The target is the AbiEi antitoxin C-terminal domain-containing protein from Agromyces atrinae, and the sequence used may be just one domain of it. The site is a largely helical surface that mixes small and hydrophobic side chains with arginines, bordered by proline-containing loops.

Target sequence: MSRLPVILDTDDLPLAELHAARIDGDLIAIGRGFAPFDAHDERSLRARSLAPVALSSGRLIVDRLSAAWVLGACAEPPTVTLCRRVDQRSTALVTSEASVREVILADDDAVVLGGVTVTTAPRTAFDLCLDGGVSDSIAVAALVGLRRNELIDIDDVDDALIAYDRLPHKKRGRRRLSAARMLVAAQPSLTR

The starting design is a 64-residue minibinder with three helices: QSDEYEAEMIEHAVEQFTEEELKEMVKEFEKEYDDDGDDDDDFPKFLASIMQEMLQARRRARRR

A model of the two together, with the target as the first chain:
Amino acid sequence: MSRLPVILDTDDLPLAELHAARIDGDLIAIGRGFAPFDAHDERSLRARSLAPVALSSGRLIVDRLSAAWVLGACAEPPTVTLCRRVDQRSTALVTSEASVREVILADDDAVVLGGVTVTTAPRTAFDLCLDGGVSDSIAVAALVGLRRNELIDIDDVDDALIAYDRLPHKKRGRRRLSAARMLVAAQPSLTR
Amino acid sequence: QSDEYEAEMIEHAVEQFTEEELKEMVKEFEKEYDDDGDDDDDFPKFLASIMQEMLQARRRARRR
């Protein structure tokens, strides 16, 4: 369908030509590729740039840091983070450019952007609070970005953390969220 | 590159603050740690630690 964004890379044109078109204003850089300067929003373009990995096997869902990047909250992570629902069995190993986990995921925990499924901002924040695969500093930075872009309500995410009785890393998650709250609330000196 | 990514993430999160402001925030949170509170509740120490890590990552990024 012509509704899906187009992402160009070195399979389409030599890198020098891609950069020349970007400099001329015909393309914008997006993820590891380039998109025509047109009406598609940046979230859809970022999500679409992950399609080669996310659509390579089964029903993969962009989550954690990659979802935070798609949503505009932070820098693009070097490894694409993905999940799939536990009811979809697969031993397929994705490339070294991706990390895949199995999760319980409600239908309203994800949305489709650019033909790629991505966790919602509240679910992304919840997952980053609990993600033992990232440092506290990186997780807090992503949470700050989600809050500053007004994509989450920190109280709602905290309520979700509190609601679970046997949530591993719950204390760490709540501490990450509180740190993000403090950083968002802090103001630069008025004398500067 | 993990170090480059960390630096990029941190700079995005704290770009509005000067190094001096970040240092002051660390000191304020460390000061609150010595309150009468329970020794097991060390959130100000955790926050000070996070802020210190962010300051160091920013210093690494700006040297490159």
């Amino acid at each position: 369908m012509s509704r899906l964004p187009v992402i160009l890379d070195t399979d389409d044109l030599p890198l020098a030509e891609l950069h020349a078109a970007r400099i001329d204003g015909d393309l914008i850089a997006i993820g590891r590729g380039f998109a025509p300067f047109d009406a598609h929003d940046e979230r859809s373009l970022r999500a679409r740039s992950l399609a080669p990995v996310a659509l390579s096997s089964g029903r993969l869902i962009v989550d954690r840091l990659s979802a935070a990047w798609v949503l505009g909250a932070c820098a693009e992570p070097p490894t694409v983070t993905l999940c799939r629902r536990v009811d979809q069995r697969s031993t397929a190993l994705v490339t070294s450019e991706a990390s895949v986990r199995e999760v319980i995921l409600a239908d309203d925990d994800a949305v489709v952007l650019g033909g790629v499924t991505v966790t919602t901002a509240p679910r992304t924040a919840f997952d980053l609070c609990l993600d033992g695969g990232v440092s506290d500093s990186i997780a807090v930075a992503a949470l700050v970005g989600l809050r500053r872009n007004e994509l989450i309500d920190i109280d709602d995410v905290d309520d979700a953390l509190i609601a679970y009785d046997r949530l591993p890393h719950k204390k760490r998650g709540r501490r990450r969220l509180s740190a993000a709250r403090m950083l968002v609330a802090a103001q630069p000196s008025l004398t500067r | 590159q993990s170090d480059e990514y960390e630096a990029e993430m941190i700079e995005h999160a704290v770009e509005q603050f000067t190094e001096e402001e970040l240092k002051e925030m660390v000191k304020e949170f460390e000061k609150e740690y010595d309150d009468d509170g329970d020794d097991d509740d060390d959130f100000p120490k955790f926050l000070a630690s996070i802020m210190q890590e962010m300051l160091q990552a920013r210093r690494r990024a700006r040297r490159r």

Every structure here comes from a model, and every effect on binding is predicted from those modelled interfaces rather than measured. Mutations are always in the binder. Each candidate is compared with the parent sequence, meaning the best design so far.

Q: What does H12E/F43T do to the starting design?

A: Predicted binding is essentially unchanged, so the parent sequence stays. Position 12, in the binder's first helix, only grazes the target as either histidine or glutamate. In the third helix, F43 rests against target R175 and S178, while the smaller threonine just brushes R175, suggesting that the ring is dispensable.

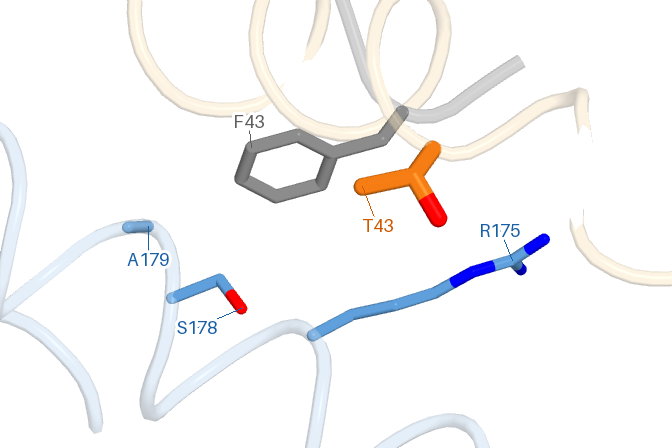
F43T beside target R175, S178 and A179, with the old side chain gray, the new one orange and target residues blue. Only one of the repeated predictions is pictured each time, with dashes for its possible hydrogen bonds; the description keeps to bonds found in a majority of the models.

Q: How does M9I/H12E/M51F fare?

A: It outperforms in silico and becomes the parent sequence. In the first helix, I9 gives up methionine's contact with target A75 but stays against C74, I138, A141 and A142, a hydrophobic patch suited to a branched side chain. E12 now hydrogen-bonds to the backbone of target A75. In the third helix, F51 meets target L183, as methionine did. Better hydrophobic fit may contribute, but no single mutation can take the credit.

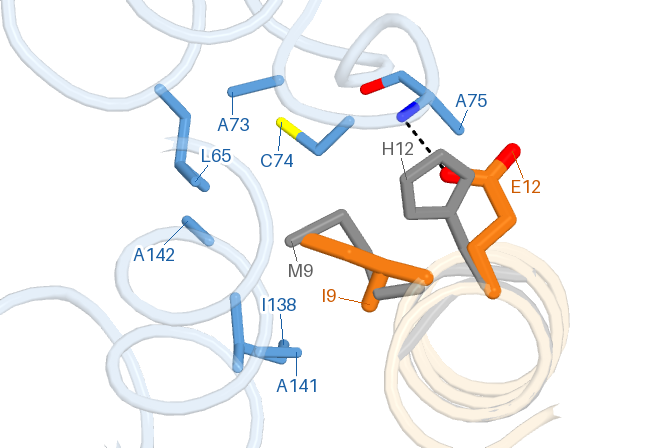
M9I and H12E near target C74, A75, I138, A141 and A142.

Q: What follows from D34A/E53D?

A: The pair is predicted to be tolerated, without gain, and is not kept. Binder position 34, in the second helix, has no lasting target contact either way. Shortening E53 in the third helix reduces its hydrogen bond with target S137 to a glancing touch, apparently at little cost.

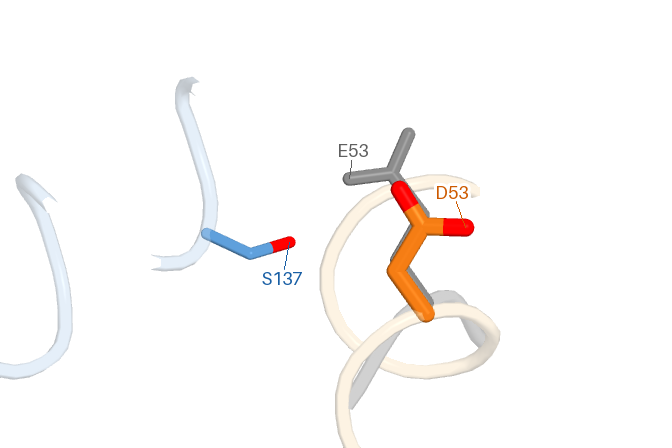
E53D next to target S137.

Q: What happens with E12Q/I50V/M54Q?

A: Predicted affinity falls sharply, and the parent sequence stands. Q12 preserves the hydrogen bond to target A75, but the third helix loosens. V50 no longer reaches target D136, and Q54 abandons methionine's contacts with target S137, V140, A141 and L183. The salt bridge from binder D42 to target R175 also disappears. A polar amide probably suits the mostly hydrophobic surface at position 54 poorly, though the shorter valine may share the blame.

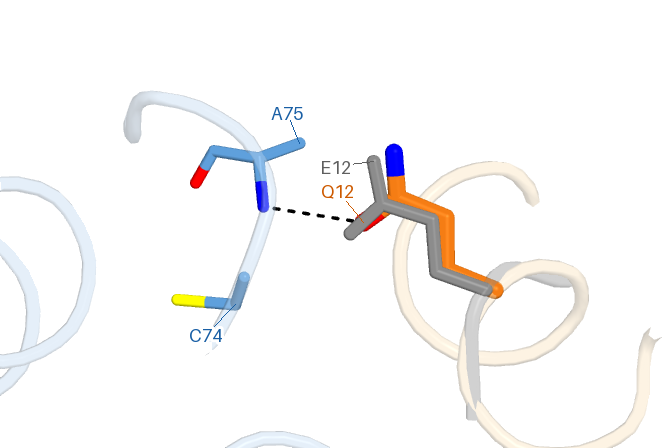
E12Q beside target C74 and A75.

Q: Where does I9E/Q16D/F43M lead?

A: This candidate is much less likely to bind, by the model, and is dropped. E9 gains a hydrogen bond to the backbone of target A75 but loses A141 and A142. In the binder's loop, D16 gives up glutamine's hydrogen bond to target R148 and contact with P188. M43 keeps the ring's partners. Placing a charge against the hydrophobic patch at position 9 is a plausible cause.

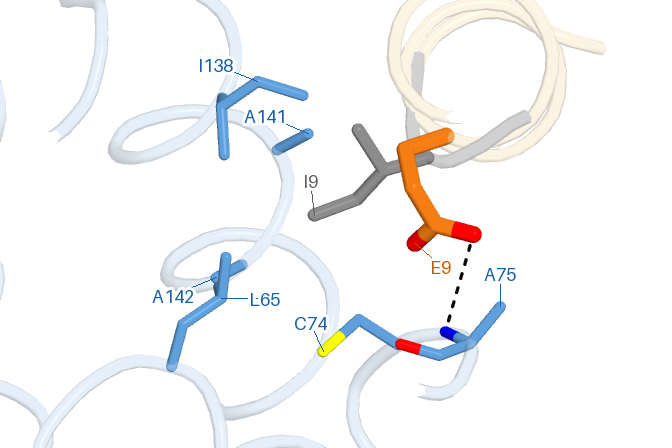
I9E among target C74, A75, I138, A141 and A142.

Q: What is the effect of Y5L/I50E?

A: It underperforms heavily in silico and is discarded. The model cannot place this binder reliably, so its new contacts are unknown. In the parent sequence, first-helix Y5 spreads across target L65, I138 and the A75 to P78 loop, while I50 lies against target D136. Leucine may cover too little surface, and glutamate may repel the aspartate.

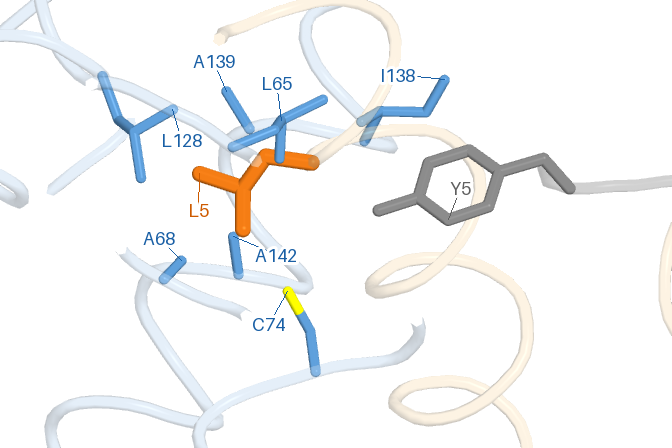
Y5L, with the variant laid onto the earlier design's pose, near target L65, C74, I138 and A142.

Q: How does E12F/Q16T/F43T compare?

A: Predicted affinity holds about level, and the parent sequence remains. F12 trades the hydrogen bond to target A75 for contact with C74. T16 stays against target P188 but loses the bond to R148, while T43 now hydrogen-bonds to target R175. These binder positions seem to accept quite different chemistry.

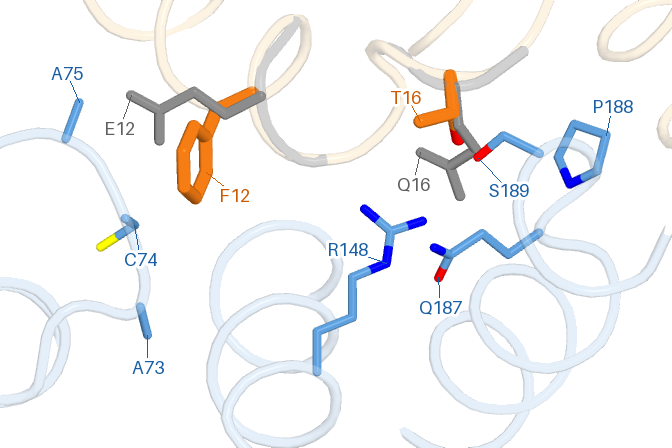
Q16T and E12F near target C74, A75, R148 and P188.

Q: What comes of F17H/M54F?

A: Predicted binding is improved, and this becomes the parent sequence. In the binder's loop, H17 keeps phenylalanine's contact with target A186, adds L183 and hydrogen-bonds to R148, as binder Q16 loses its own bond to that arginine. Histidine offers both a flat ring and a nitrogen that can accept a hydrogen bond. F54 leaves target A141 but covers S137, V140 and L183, keeping that position hydrophobic. Either mutation, or both, could supply the gain.

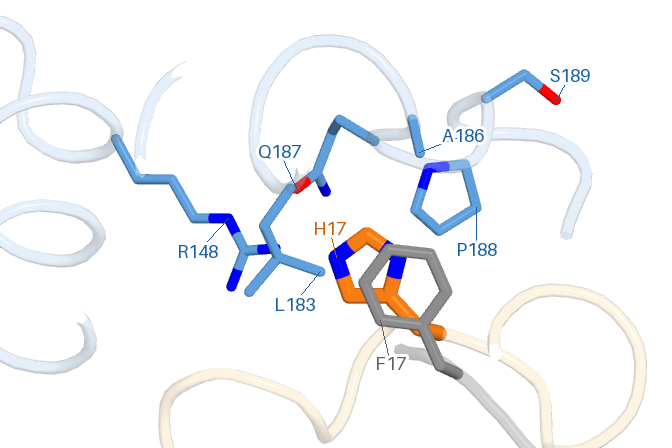
F17H beside target R148, L183, A186 and P188.

Q: What does the model make of E6A/E53D/R58L?

A: The mutations are predicted to be tolerated but bring no advantage, so they are left behind. In the first helix, A6 still touches target I138 but cannot make glutamate's hydrogen bond to S135. D53 manages to bond with target S137 this time, and binder position 58 stays clear of the interface. The S135 bond looks optional.

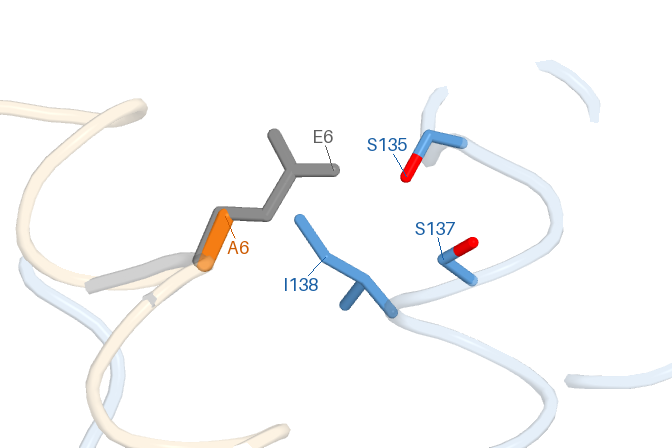
E6A near target S135, S137 and I138.

Q: What results from E21K/L47N?

A: Predicted affinity drops steeply, with no dependable placement of the binder, and the parent sequence is retained. Second-helix E21 only skims target Q187 and P188, whereas third-helix L47 sits against target A179 and M182. Putting polar asparagine on that hydrophobic surface is the likelier problem, although the charge reversal is not tested separately.

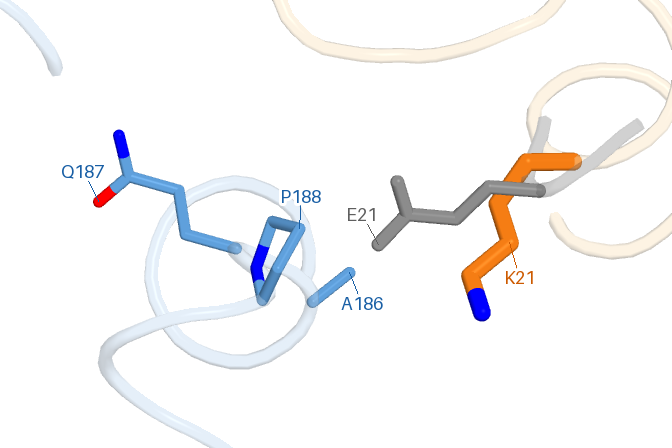
E21K near target A186, Q187 and P188.

Q: How does I9L/L47K turn out?

A: It is predicted to be severely damaging and is not adopted. L9 stays on the same patch, exchanging target A142 for A75. K47 still touches target M182 but loses A179. With L47N, this suggests that position 47 needs a nonpolar side chain, though the altered shape at position 9 could also matter.

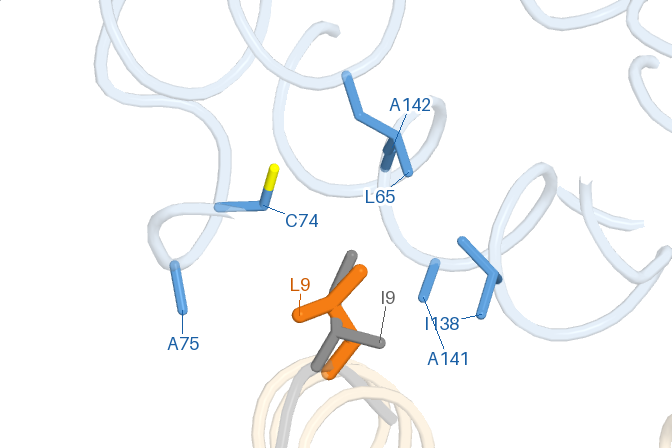
I9L among target C74, A75, I138, A141 and A142.

Q: What about Y5F/D40E?

A: Predicted binding is about the same, so the parent sequence stays. Without the hydroxyl, F5 loses the hydrogen bond to target A75, and it also slips off I138, yet it still covers L65 and A75 through P78. The ring seems to matter more than the hydroxyl. In a binder loop, lengthening D40 adds only a faint contact with target K171.

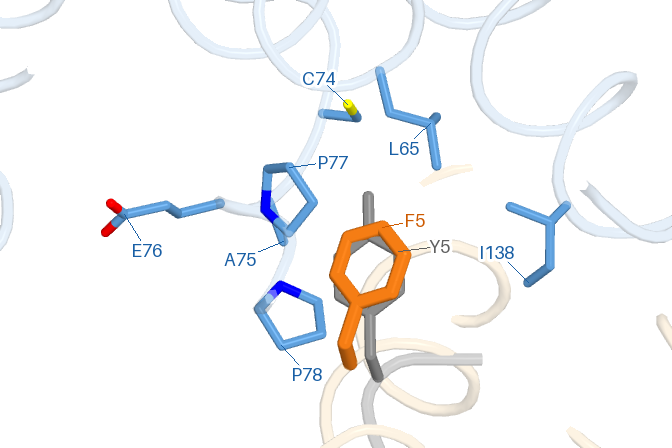
Y5F against target L65, I138 and the C74 to P78 loop.

Q: What does Y5D/E53K do?

A: The candidate underperforms by a wide margin in silico and is set aside. Of tyrosine's broad footprint, D5 retains only target P78, and binder I9 loses target C74 and A141. K53 touches target S137 without hydrogen-bonding. Because that bond was expendable earlier, loss of the ring is the stronger suspect.

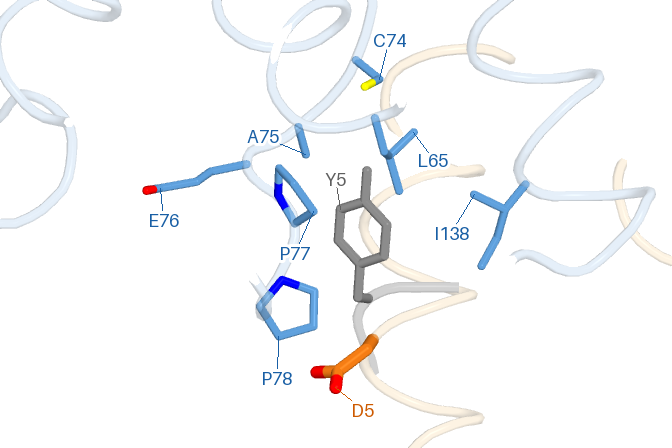
Y5D near target L65, I138 and the C74 to P78 loop.

Q: How does L22D/F29N/F51Y perform?

A: By the model it is far less likely to bind, and it is rejected; no trustworthy binding position emerges. In the parent sequence, second-helix L22 grazes target L183 and F29 meets M182, while F51 now spans target A179, M182 and L183. Each mutation adds polarity around this hydrophobic face, which may disturb the interface or the binder's own fold.

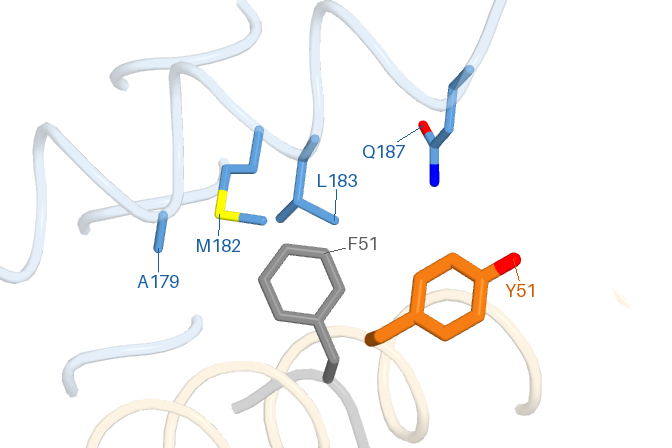
F51Y beside target A179, M182, L183 and Q187.

Q: What is the outcome of Y5F/Q16G/F46L?

A: Predicted binding is greatly reduced, and the parent sequence holds. F5 keeps tyrosine's footprint without its hydrogen bond. G16 replaces a slight touch on target P188 with a backbone hydrogen bond to L190. In the third helix, F46 lies against target D136 and R175, but leucine reaches only D136. Since Y5F was tolerated before, suspicion falls on glycine's flexibility or on losing a ring that can interact favorably with arginine.

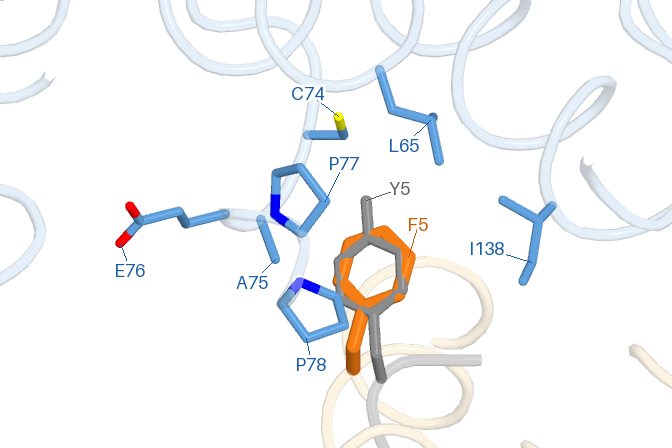
Y5F alongside target L65, A75, P77, P78 and I138.

Q: And Y5F/F46L/I50V?

A: Predicted affinity falls a long way, and the candidate is dropped. The contacts explain little: F5 again loses its hydrogen bond, but L46 touches target D136 and R175, and V50 still meets D136. F46L and I50V each appeared in an earlier large loss, so smaller side chains here may fill the interface less well. Neither is tested alone.

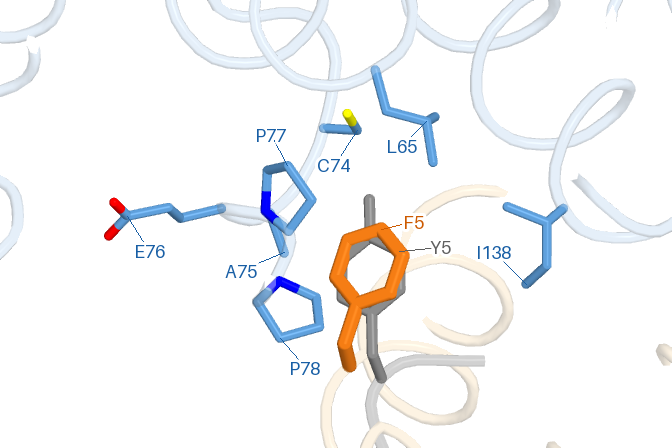
Y5F with target L65, I138 and residues C74 through P78.

Q: What happens with E6R/I9G/E12K?

A: These mutations are predicted to be highly damaging and are not kept. R6 loses the hydrogen bond to target S135, and K12 loses the one to A75. G9 withdraws from the hydrophobic patch, merely grazing target A141. Both bonds were dispensable earlier, which points toward glycine leaving a gap and weakening the helix, though the added positive charge may contribute.

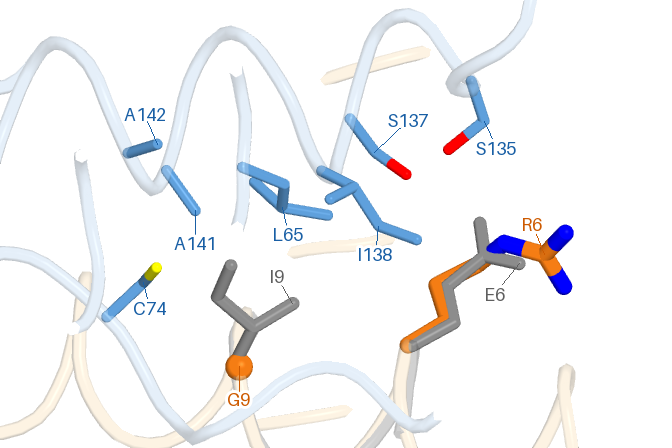
I9G and E6R near target C74, S135, I138, A141 and A142.

Q: What does Q1W/F51L bring?

A: It strongly underperforms in silico, leaving the parent sequence in place. At the binder's N terminus, glutamine touches just target I138, while tryptophan also reaches L65, P77, P78, T79, T81 and V134 and hydrogen-bonds to the G133 backbone. L51 keeps target L183 but loses A179 and M182. The new terminal contacts may fail to compensate for that loss, or the bulky tryptophan may itself disturb the fit.

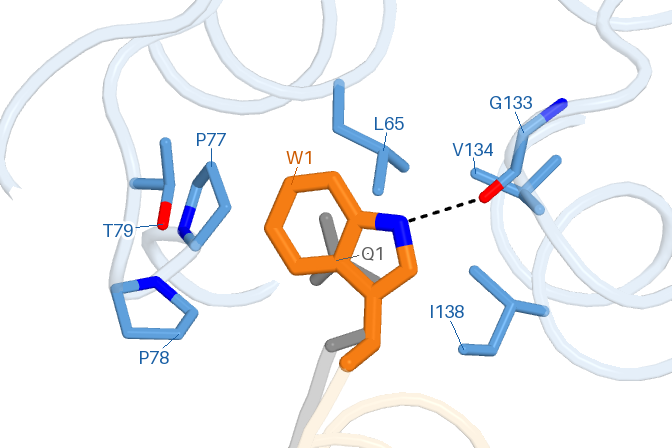
Q1W among target L65, P77, P78, G133, V134 and I138.

The best design overall carries M9I/H12E/F17H/M51F/M54F. It far outperforms the start in silico, and its interface is modelled with confidence.

Final sequence: QSDEYEAEIIEEAVEQHTEEELKEMVKEFEKEYDDDGDDDDDFPKFLASIFQEFLQARRRARRR

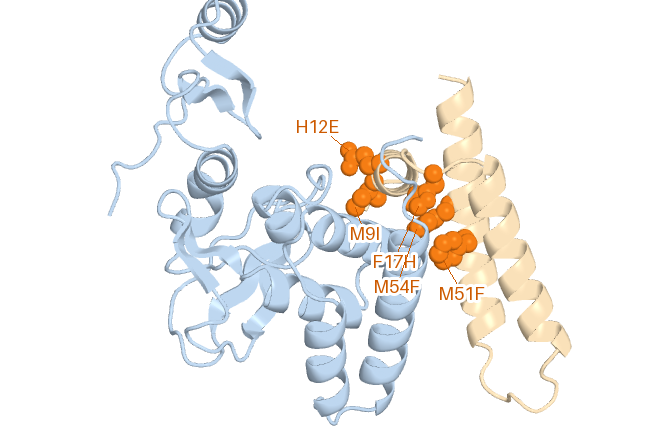
The final complex, with the target pale blue, the binder pale orange and side chains that differ from the start as orange spheres.

For this target, the predictions favor a binder that covers two hydrophobic regions, although the evidence for each position comes from combined mutations. On the first helix, they favor an aromatic ring at position 5 against target L65 and the A75 to P78 loop, and isoleucine at 9 against target C74, I138, A141 and A142. On the third helix, they favor leucine at 47 and phenylalanine at 51 and 54, covering target A179, M182, L183 and V140. F46 and I50 beside target D136 appear worth keeping at full size. Between the regions, histidine at binder position 17 can pair nonpolar contact with a hydrogen bond to target R148.

Binder positions 6, 12, 43 and 53 allow some variety, and 34, 40 and 58 seem to matter little. The predictions argue against shrinking the main hydrophobic side chains, replacing them with charged or polar ones, or counting on extra contacts at the edge to make up for their loss.